# Shaping a minibinder against a GreA/GreB elongation factor

The surface we are looking at today is a patch of loops and helices on a GreA/GreB family elongation factor from an unclassified Halomonas. Our sequence may represent just one domain of the protein.

Here is the target: MEKIEELAAGAGGDPSVASIDRMIRIVDLSTGERRTYTLTEPGKANPRRGLVSIFSPLGAALLSSKVGEVVKVVMMGFEKEVRIIEVQ

And here is the helical, 63-residue minibinder we started from: SEIDEAERLLREAAKTLSPRLVRSNRRAIREARRRGRPTPEVLGAIKFLRISLEAEREARAAQ

A model of the two together, with the target as the first chain:
């Protein structure tokens, strides 16, 4: 338990902030559709599995956002507004 | 140029980024230089590096 708490504190992270290696759930504010992505380094990206590169337009837009925030993202060539609803 | 900008940002951010993230950014920069023009990956790297540096400045300001 001590190690886990130290790693969380050492991660320098608010657990509600979208960061690398975390799973991010969003909702499209115009359609209500929910989508789940994991932010990864480019070499691990796999869109079929929801693994999105932090260097991609979508990944960069989600990086550093917090649960509850509305973010503009580009998906499939269209600009959309999404809300971050969960970060794990 | 965007490639030069990414390299400048990486030199500063490398002081605090993990080695794997440093390598990922270097690879994006190297590829753009090999092609002789900016790539989508190096443009994304610039965004990532700017976010990382801003977070570091904010963390230091809170000390």
């Amino acid at each position: 338990m001590e190690k886990i708490e130290e790693l969380a504190a050492g991660a320098g992270g608010d657990p509600s902030v979208a960061s690398i290696d975390r799973m991010i759930r969003i909702v499209d504010l115009s359609t209500g559709e929910r989508r789940t992505y994991t932010l990864t380094e480019p070499g691990k990206a796999n869109p079929r599995r929801g693994l999105v590169s932090i260097f991609s337009p979508l990944g960069a837009a989600l990086l550093s956002s917090k649960v509850g925030e509305v973010v503009k993202v580009v998906m499939m060539g269209f600009e959309k507004e999404v809300r971050i609803i969960e970060v794990q | 140029s965007e490639i030069d900008e990414a390299e400048r940002l990486l030199r500063e951010a490398a002081k605090t980024l993990s080695p794997r993230l440093v390598r990922s950014n270097r690879r994006a920069i190297r590829e753009a230089r090999r092609r002789g023009r900016p790539t989508p990956e190096v443009l994304g790297a610039i965004k990532f590096l700017r976010i990382s540096l801003e977070a570091e400045r904010e963390a230091r300001a809170a000390q």

All the structures and all the shifts in binding came from computation, with nothing measured at the bench. A script chose the mutations, and each mutant was compared with the parent sequence, meaning the best design up to that point. At the outset, the binder could not be placed reliably on the target.

## S24Y

For S24Y, the predicted binding outlook was negative. This mutation put a large aromatic ring in place of a small serine on the binder's second helix. Neither version had a trustworthy pose, so contacts offered no explanation, and we kept the starting design.

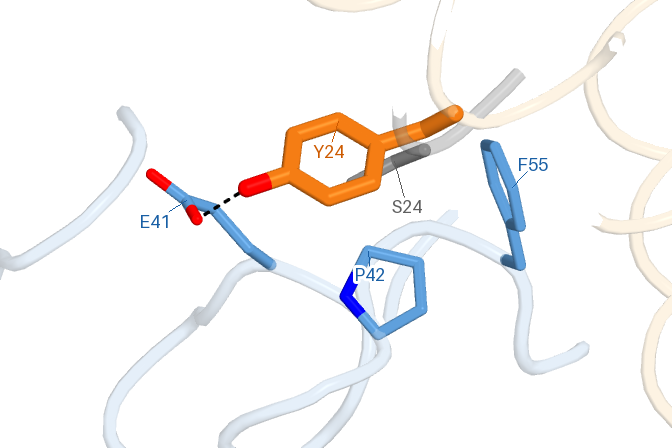
S24Y near target E41, P42 and F55, with the old side chain in gray, the new one in orange and target residues in blue. Throughout, dashed lines are the polar contacts of just the one model drawn; the discussion ignores those that don't recur across predictions.

## L21Y and S24N

L21Y with S24N appeared detrimental to predicted binding. Both added bulk to the second helix, but with the binder's placement still uncertain, we could blame neither in particular.

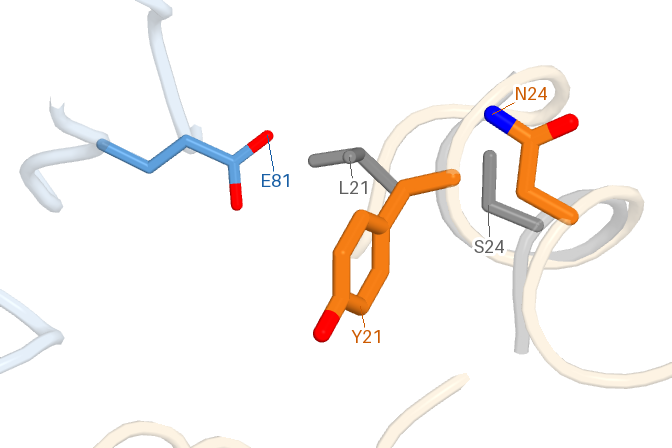
L21Y and S24N near target E81, with the old binder laid onto the new pose.

## L21S and I51Y

L21S with I51Y was computed to be unfavorable for binding. The second helix lost a hydrophobic side chain and the third gained an aromatic one. Again there was no dependable interface to interpret.

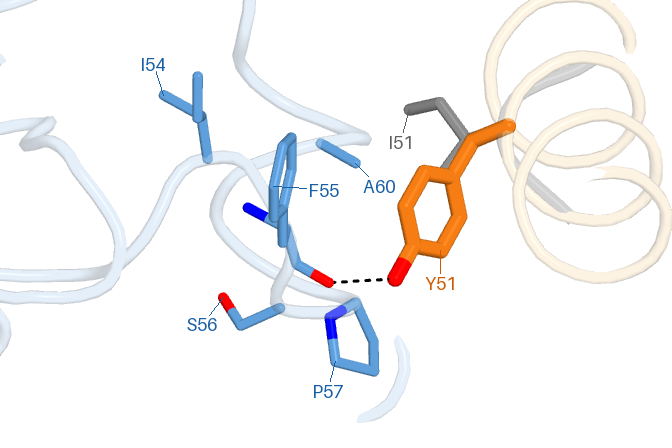
I51Y near target I54, F55, S56, P57 and A60, with the old binder laid onto the new pose.

## F48Y

The modelled binding outlook for F48Y was negative. It added just a hydroxyl to a ring on the third helix. The pose remained unresolved, and the starting design stayed as the parent sequence.

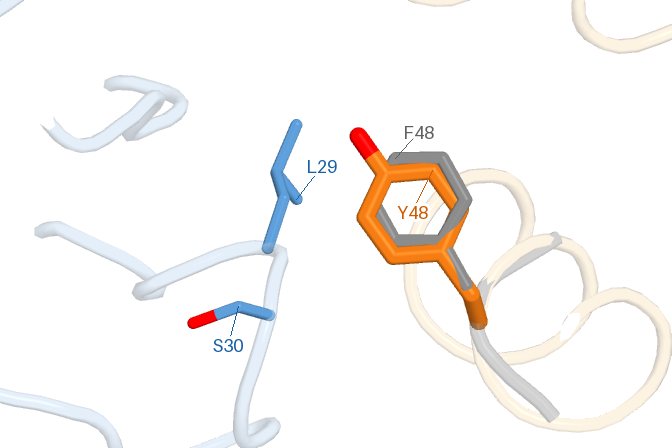
F48Y near target L29 and S30, with the old binder laid onto the new pose.

## R20S and I51V

R20S with I51V appeared highly beneficial to predicted binding, and the binder now settled into a well-defined pose. On its second helix, S20 formed a hydrogen bond with target E41. On its third, V51 rested against target L63 and S64.

A serine hydroxyl is a good partner for a carboxylate, and valine offers leucine a compact hydrophobic surface. Both side chains became smaller, which may have let the helices approach the target, though we could not divide the credit. This mutant became the parent sequence.

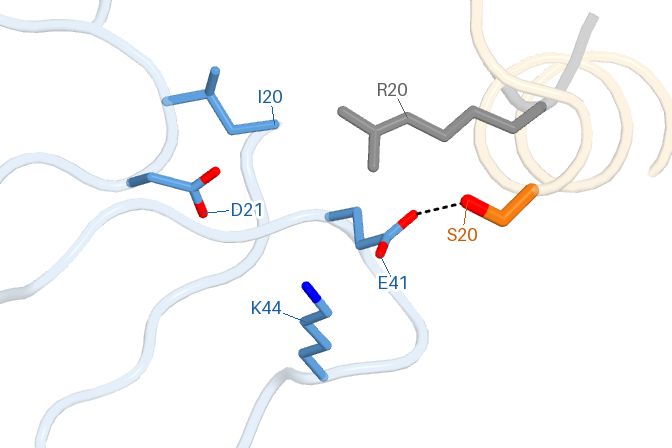
R20S with target I20, D21, E41 and K44.

## F48W

F48W was predicted to be strongly unfavorable for binding. In the parent sequence, F48 nestled among target I54, F55 and L63, a hydrophobic cluster well suited to a phenyl ring. With tryptophan, the pose became unreliable, perhaps because the larger ring system could not fit there.

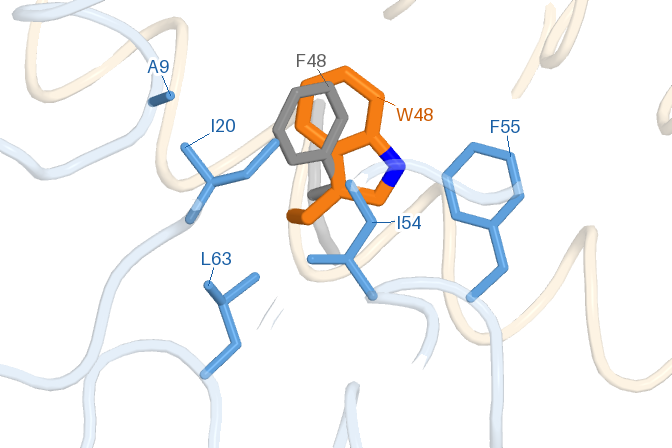
F48W laid onto the earlier design's pose, with target A9, I20, I54, F55 and L63.

## S24D and S52H

For S24D with S52H, the computed binding outlook was negative. Binder residue 24 still lay against target P42 and F55, but the aspartate brought its negative charge close to target E41. The pose shifted, and binder L21 gained contact with that glutamate.

Position 52 had no lasting target contact as either serine or histidine. Charge repulsion was therefore a plausible cause, although this pair did not isolate it.

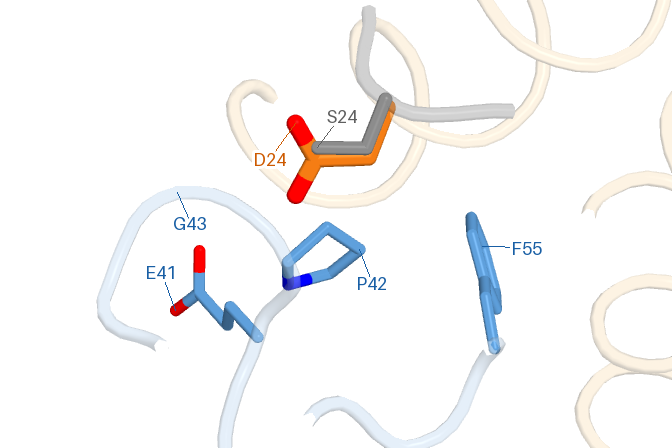
S24D with target E41, P42, G43 and F55.

## F48I and V51A

F48I with V51A appeared severely detrimental to binding in the model. F48 had engaged target I54, F55 and L63, while V51 had covered L63 and S64. With both trimmed back, the binder lost its defined placement. Too little hydrophobic surface may have remained around target L63, but either mutation could have been responsible.

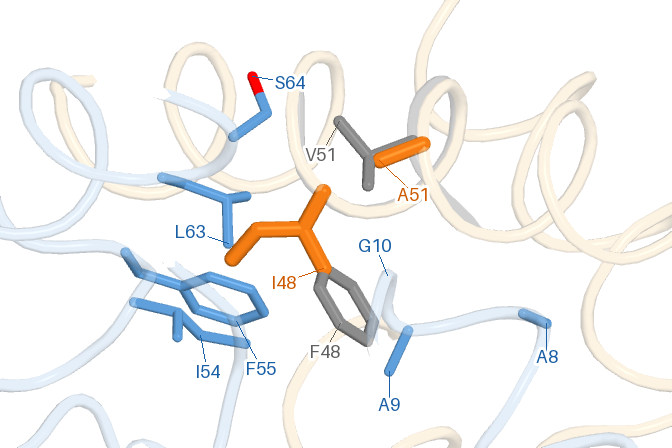
F48I and V51A laid onto the earlier design's pose, with target A8, A9, G10, I54, F55, L63 and S64.

## A45M

A45M was computed to be very unfavorable for binding. The methyl group of A45, on the binder's third helix, had sat against target F55. Methionine is hydrophobic too, yet it left no credible pose, suggesting that there was little room for a longer side chain.

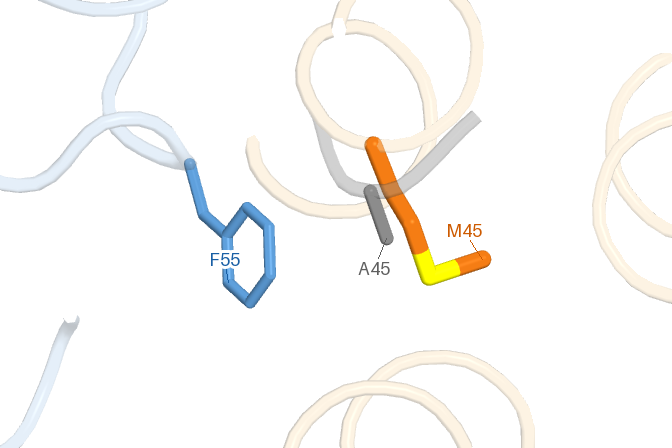
A45M beside target F55.

## A45P

The predicted binding outlook for A45P was sharply negative. Here too, the alanine's contact with target F55 gave way to an uncertain pose. Proline lacks the backbone hydrogen that a helix uses for hydrogen bonding, and its ring may have distorted this close approach. We kept the alanine.

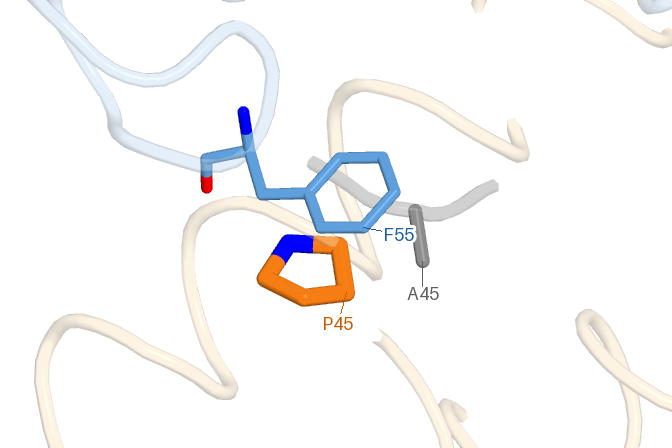
A45P beside target F55.

## E41T

E41T appeared detrimental to modelled binding. Take care with the numbering here: this was the binder's own E41, on its third helix. Both glutamate and threonine lay against target F55, but binder A28 lost its contact with that ring. The branched threonine may have subtly altered how the helices met it.

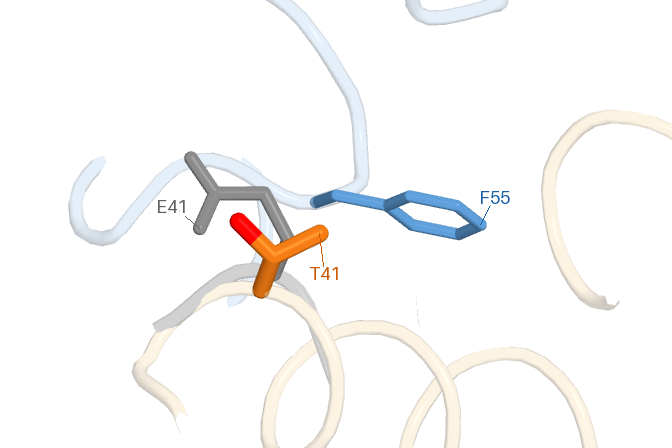
Binder mutation E41T beside target F55.

## A14R

A14R was predicted to be favorable for binding. The position was on the binder's first helix, and neither alanine nor arginine held a persistent contact with the target. The interface did not explain the gain, but R14 joined the parent sequence.

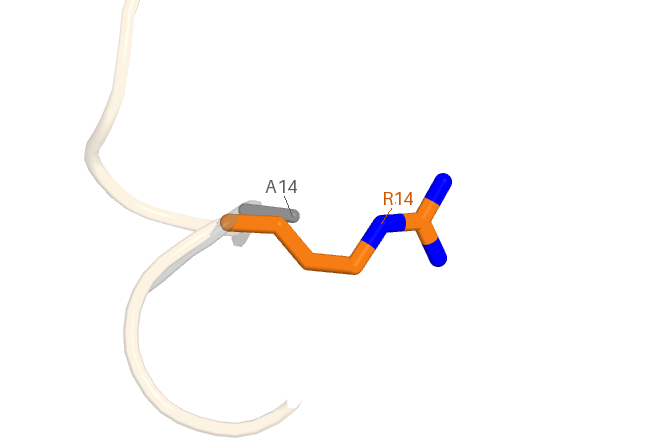
A14R, with no target residue close enough to be drawn.

## N25A

For N25A, the computed binding outlook was positive. On the second helix, both asparagine and alanine met target F55. Elsewhere, binder P40 gained contact with target P57, while binder S24 and A28 let go of F55 and V51 let go of S64.

So the prediction improved even as some contacts disappeared. A smaller side chain may simply have sat more comfortably against the ring than an amide did. We carried A25 forward.

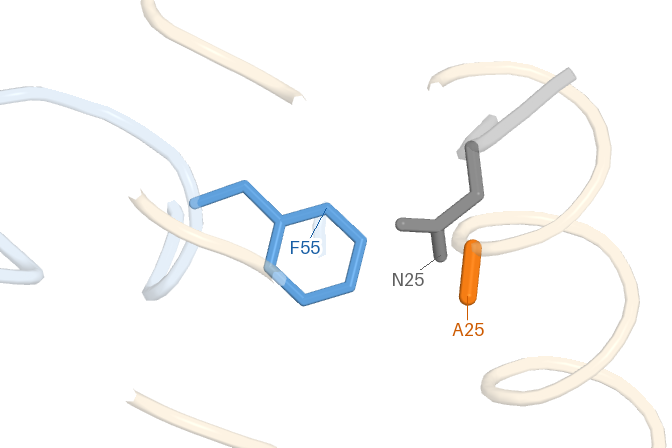
N25A beside target F55.

## L21H and A55S

L21H with A55S appeared strongly detrimental to predicted binding. Binder L21 had leaned against target I20 and E41, whereas binder A55, on the third helix, had only grazed G10. The mutant could not be positioned with any certainty. Putting a polar ring next to I20 was the more obvious suspect, but the mutations came together.

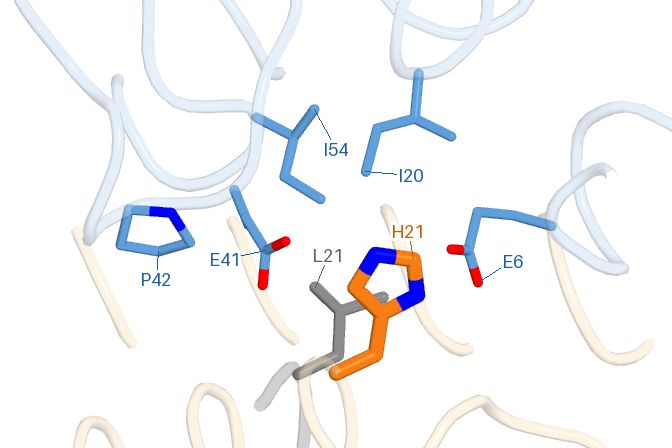
L21H with target E6, I20, E41, P42 and I54.

## A25S

A25S was neutral for binding, as computed. Serine only brushed target F55, where alanine had made firmer contact. Meanwhile, binder T16 gained a backbone-to-backbone hydrogen bond with target I4, and binder L17 met I4 and E5. These changes may have offset one another, and small size seemed to matter more than polarity at position 25. The parent sequence kept its alanine.

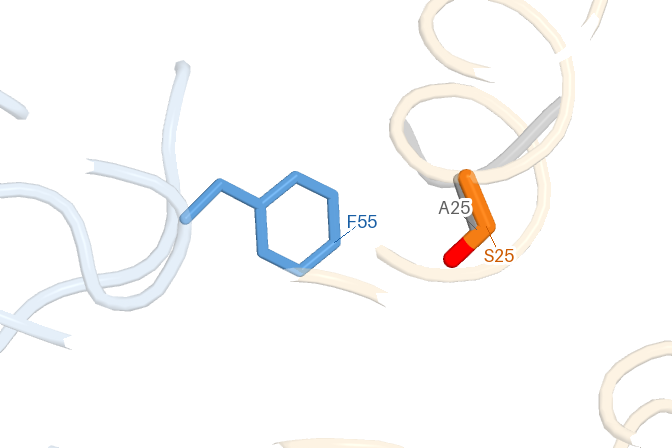
A25S beside target F55.

## L21K and S24N

The modelled binding outlook for L21K with S24N was markedly negative. L21 had contacted target I20 and E41, and S24 had contacted P42. You might expect a lysine to welcome the nearby glutamate, yet the pose was no longer dependable. Losing leucine's hydrophobic shape, crowding position 24, or both could have accounted for that.

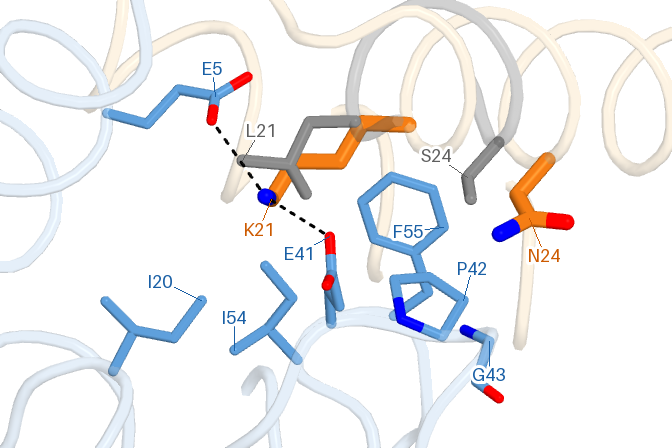
L21K and S24N with target E5, I20, E41, P42, G43, I54 and F55.

## E41D

E41D appeared inconsequential for predicted binding. By now the binder's E41 only skimmed target F55. Aspartate skimmed F55 and S56, and the pose shifted. This peripheral position seemed to accept a shorter side chain of the same charge, but with nothing gained, we retained the glutamate.

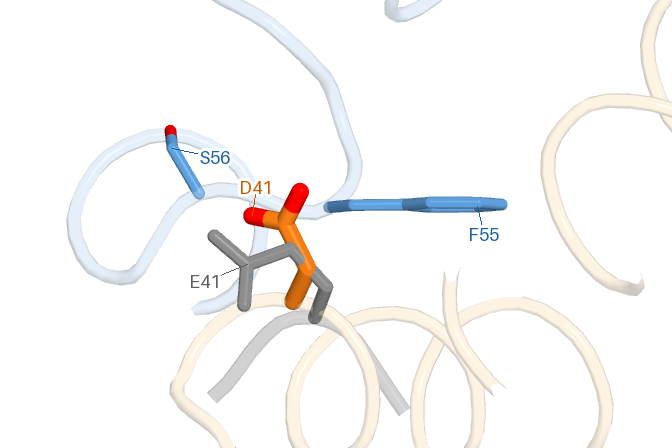
Binder mutation E41D beside target F55 and S56.

## S52I

S52I was predicted to be highly unfavorable for binding. S52, on the third helix, had no stable target contact, and isoleucine made only glancing ones with target I4 and A8. Meanwhile binder K47 lost both its hydrogen bond to the backbone of target L63 and its packing against that residue. The added bulk may have nudged the helix away from a more valuable interaction.

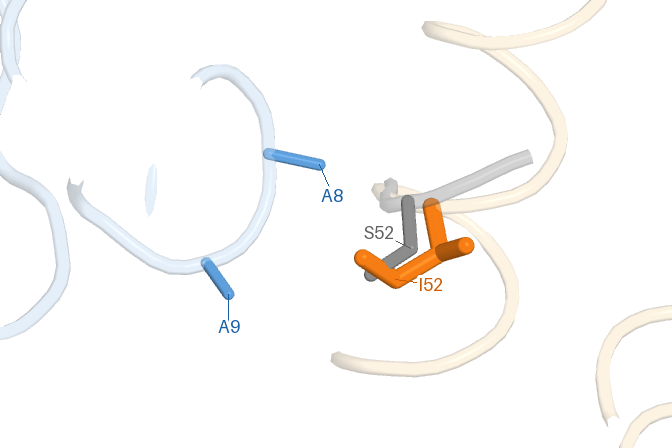
S52I near target A8 and A9.

## V42L and A55S

For V42L with A55S, the computed binding outlook was positive. Neither valine nor leucine at binder position 42, on the third helix, kept in touch with the target. At binder position 55, alanine's faint contact with target G10 gave way to serine's faint contacts with A11 and G12. Binder S24 regained target F55, while P40 lost P57.

These small changes did not clearly explain the gain or assign it to either mutation. They did show that S55 could be accommodated, strengthening our earlier suspicion of L21H. We kept both mutations.

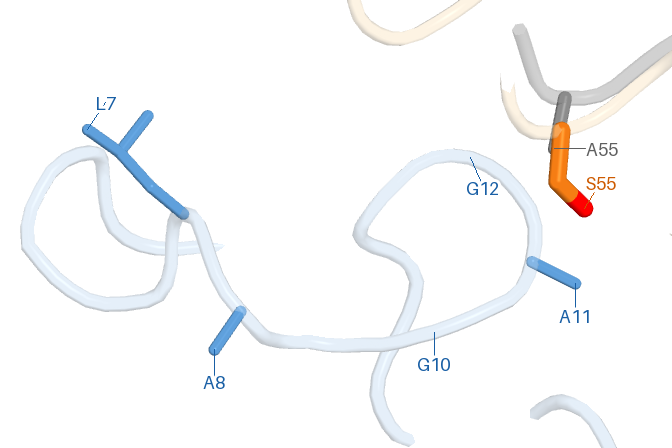
A55S with target L7, A8, G10, A11 and G12.

## The resulting design

That mutant was the best overall, carrying A14R, R20S, N25A, V42L, I51V and A55S. Its predicted binding was far better than that of the starting design, and its interface was modelled with confidence.

Here is its sequence: SEIDEAERLLREARKTLSPSLVRSARRAIREARRRGRPTPELLGAIKFLRVSLESEREARAAQ

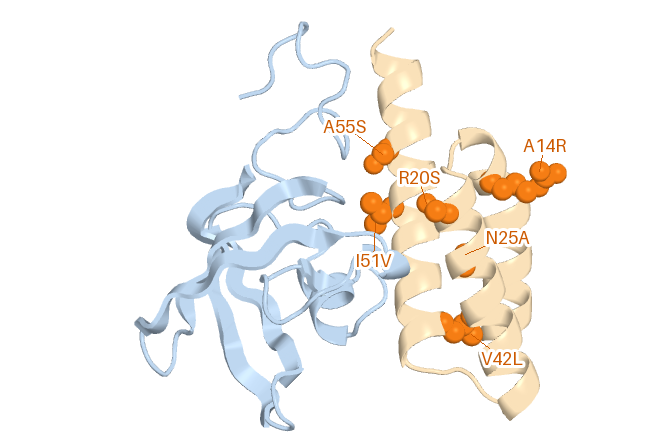
The final complex, with the target in pale blue, the binder in pale orange and side chains that differ from the start as orange spheres.

## What this target wants from a binder

The predictions favored a close fit around the hydrophobic surface formed by target I20, I54, F55 and L63. Binder F48 reached across that surface and was best left as phenylalanine. Beside it, the preferred designs had hydrophobic L21 against target I20 and E41, and compact V51 against L63. Around target F55, they had small side chains: serine at binder position 24, alanine or serine at 25, and alanine at 45.

Polar interactions framed that core. Binder S20 hydrogen-bonded to target E41, K47 to the backbone of A60 and L63, and E58 to the backbone of G12. Neither K47 nor E58 was mutated, so their importance was inferred from the modelled structures.

The predictions argued against tryptophan at binder position 48, methionine or proline at 45, threonine at 41 and isoleucine at 52. Less certainly, because the mutations came in pairs, they discouraged replacing L21 with a polar residue, shrinking positions 48 and 51 together, and placing a negative charge near target E41. Overall, they favored keeping the central phenyl ring and giving it neighbors small enough to let the helices lie close.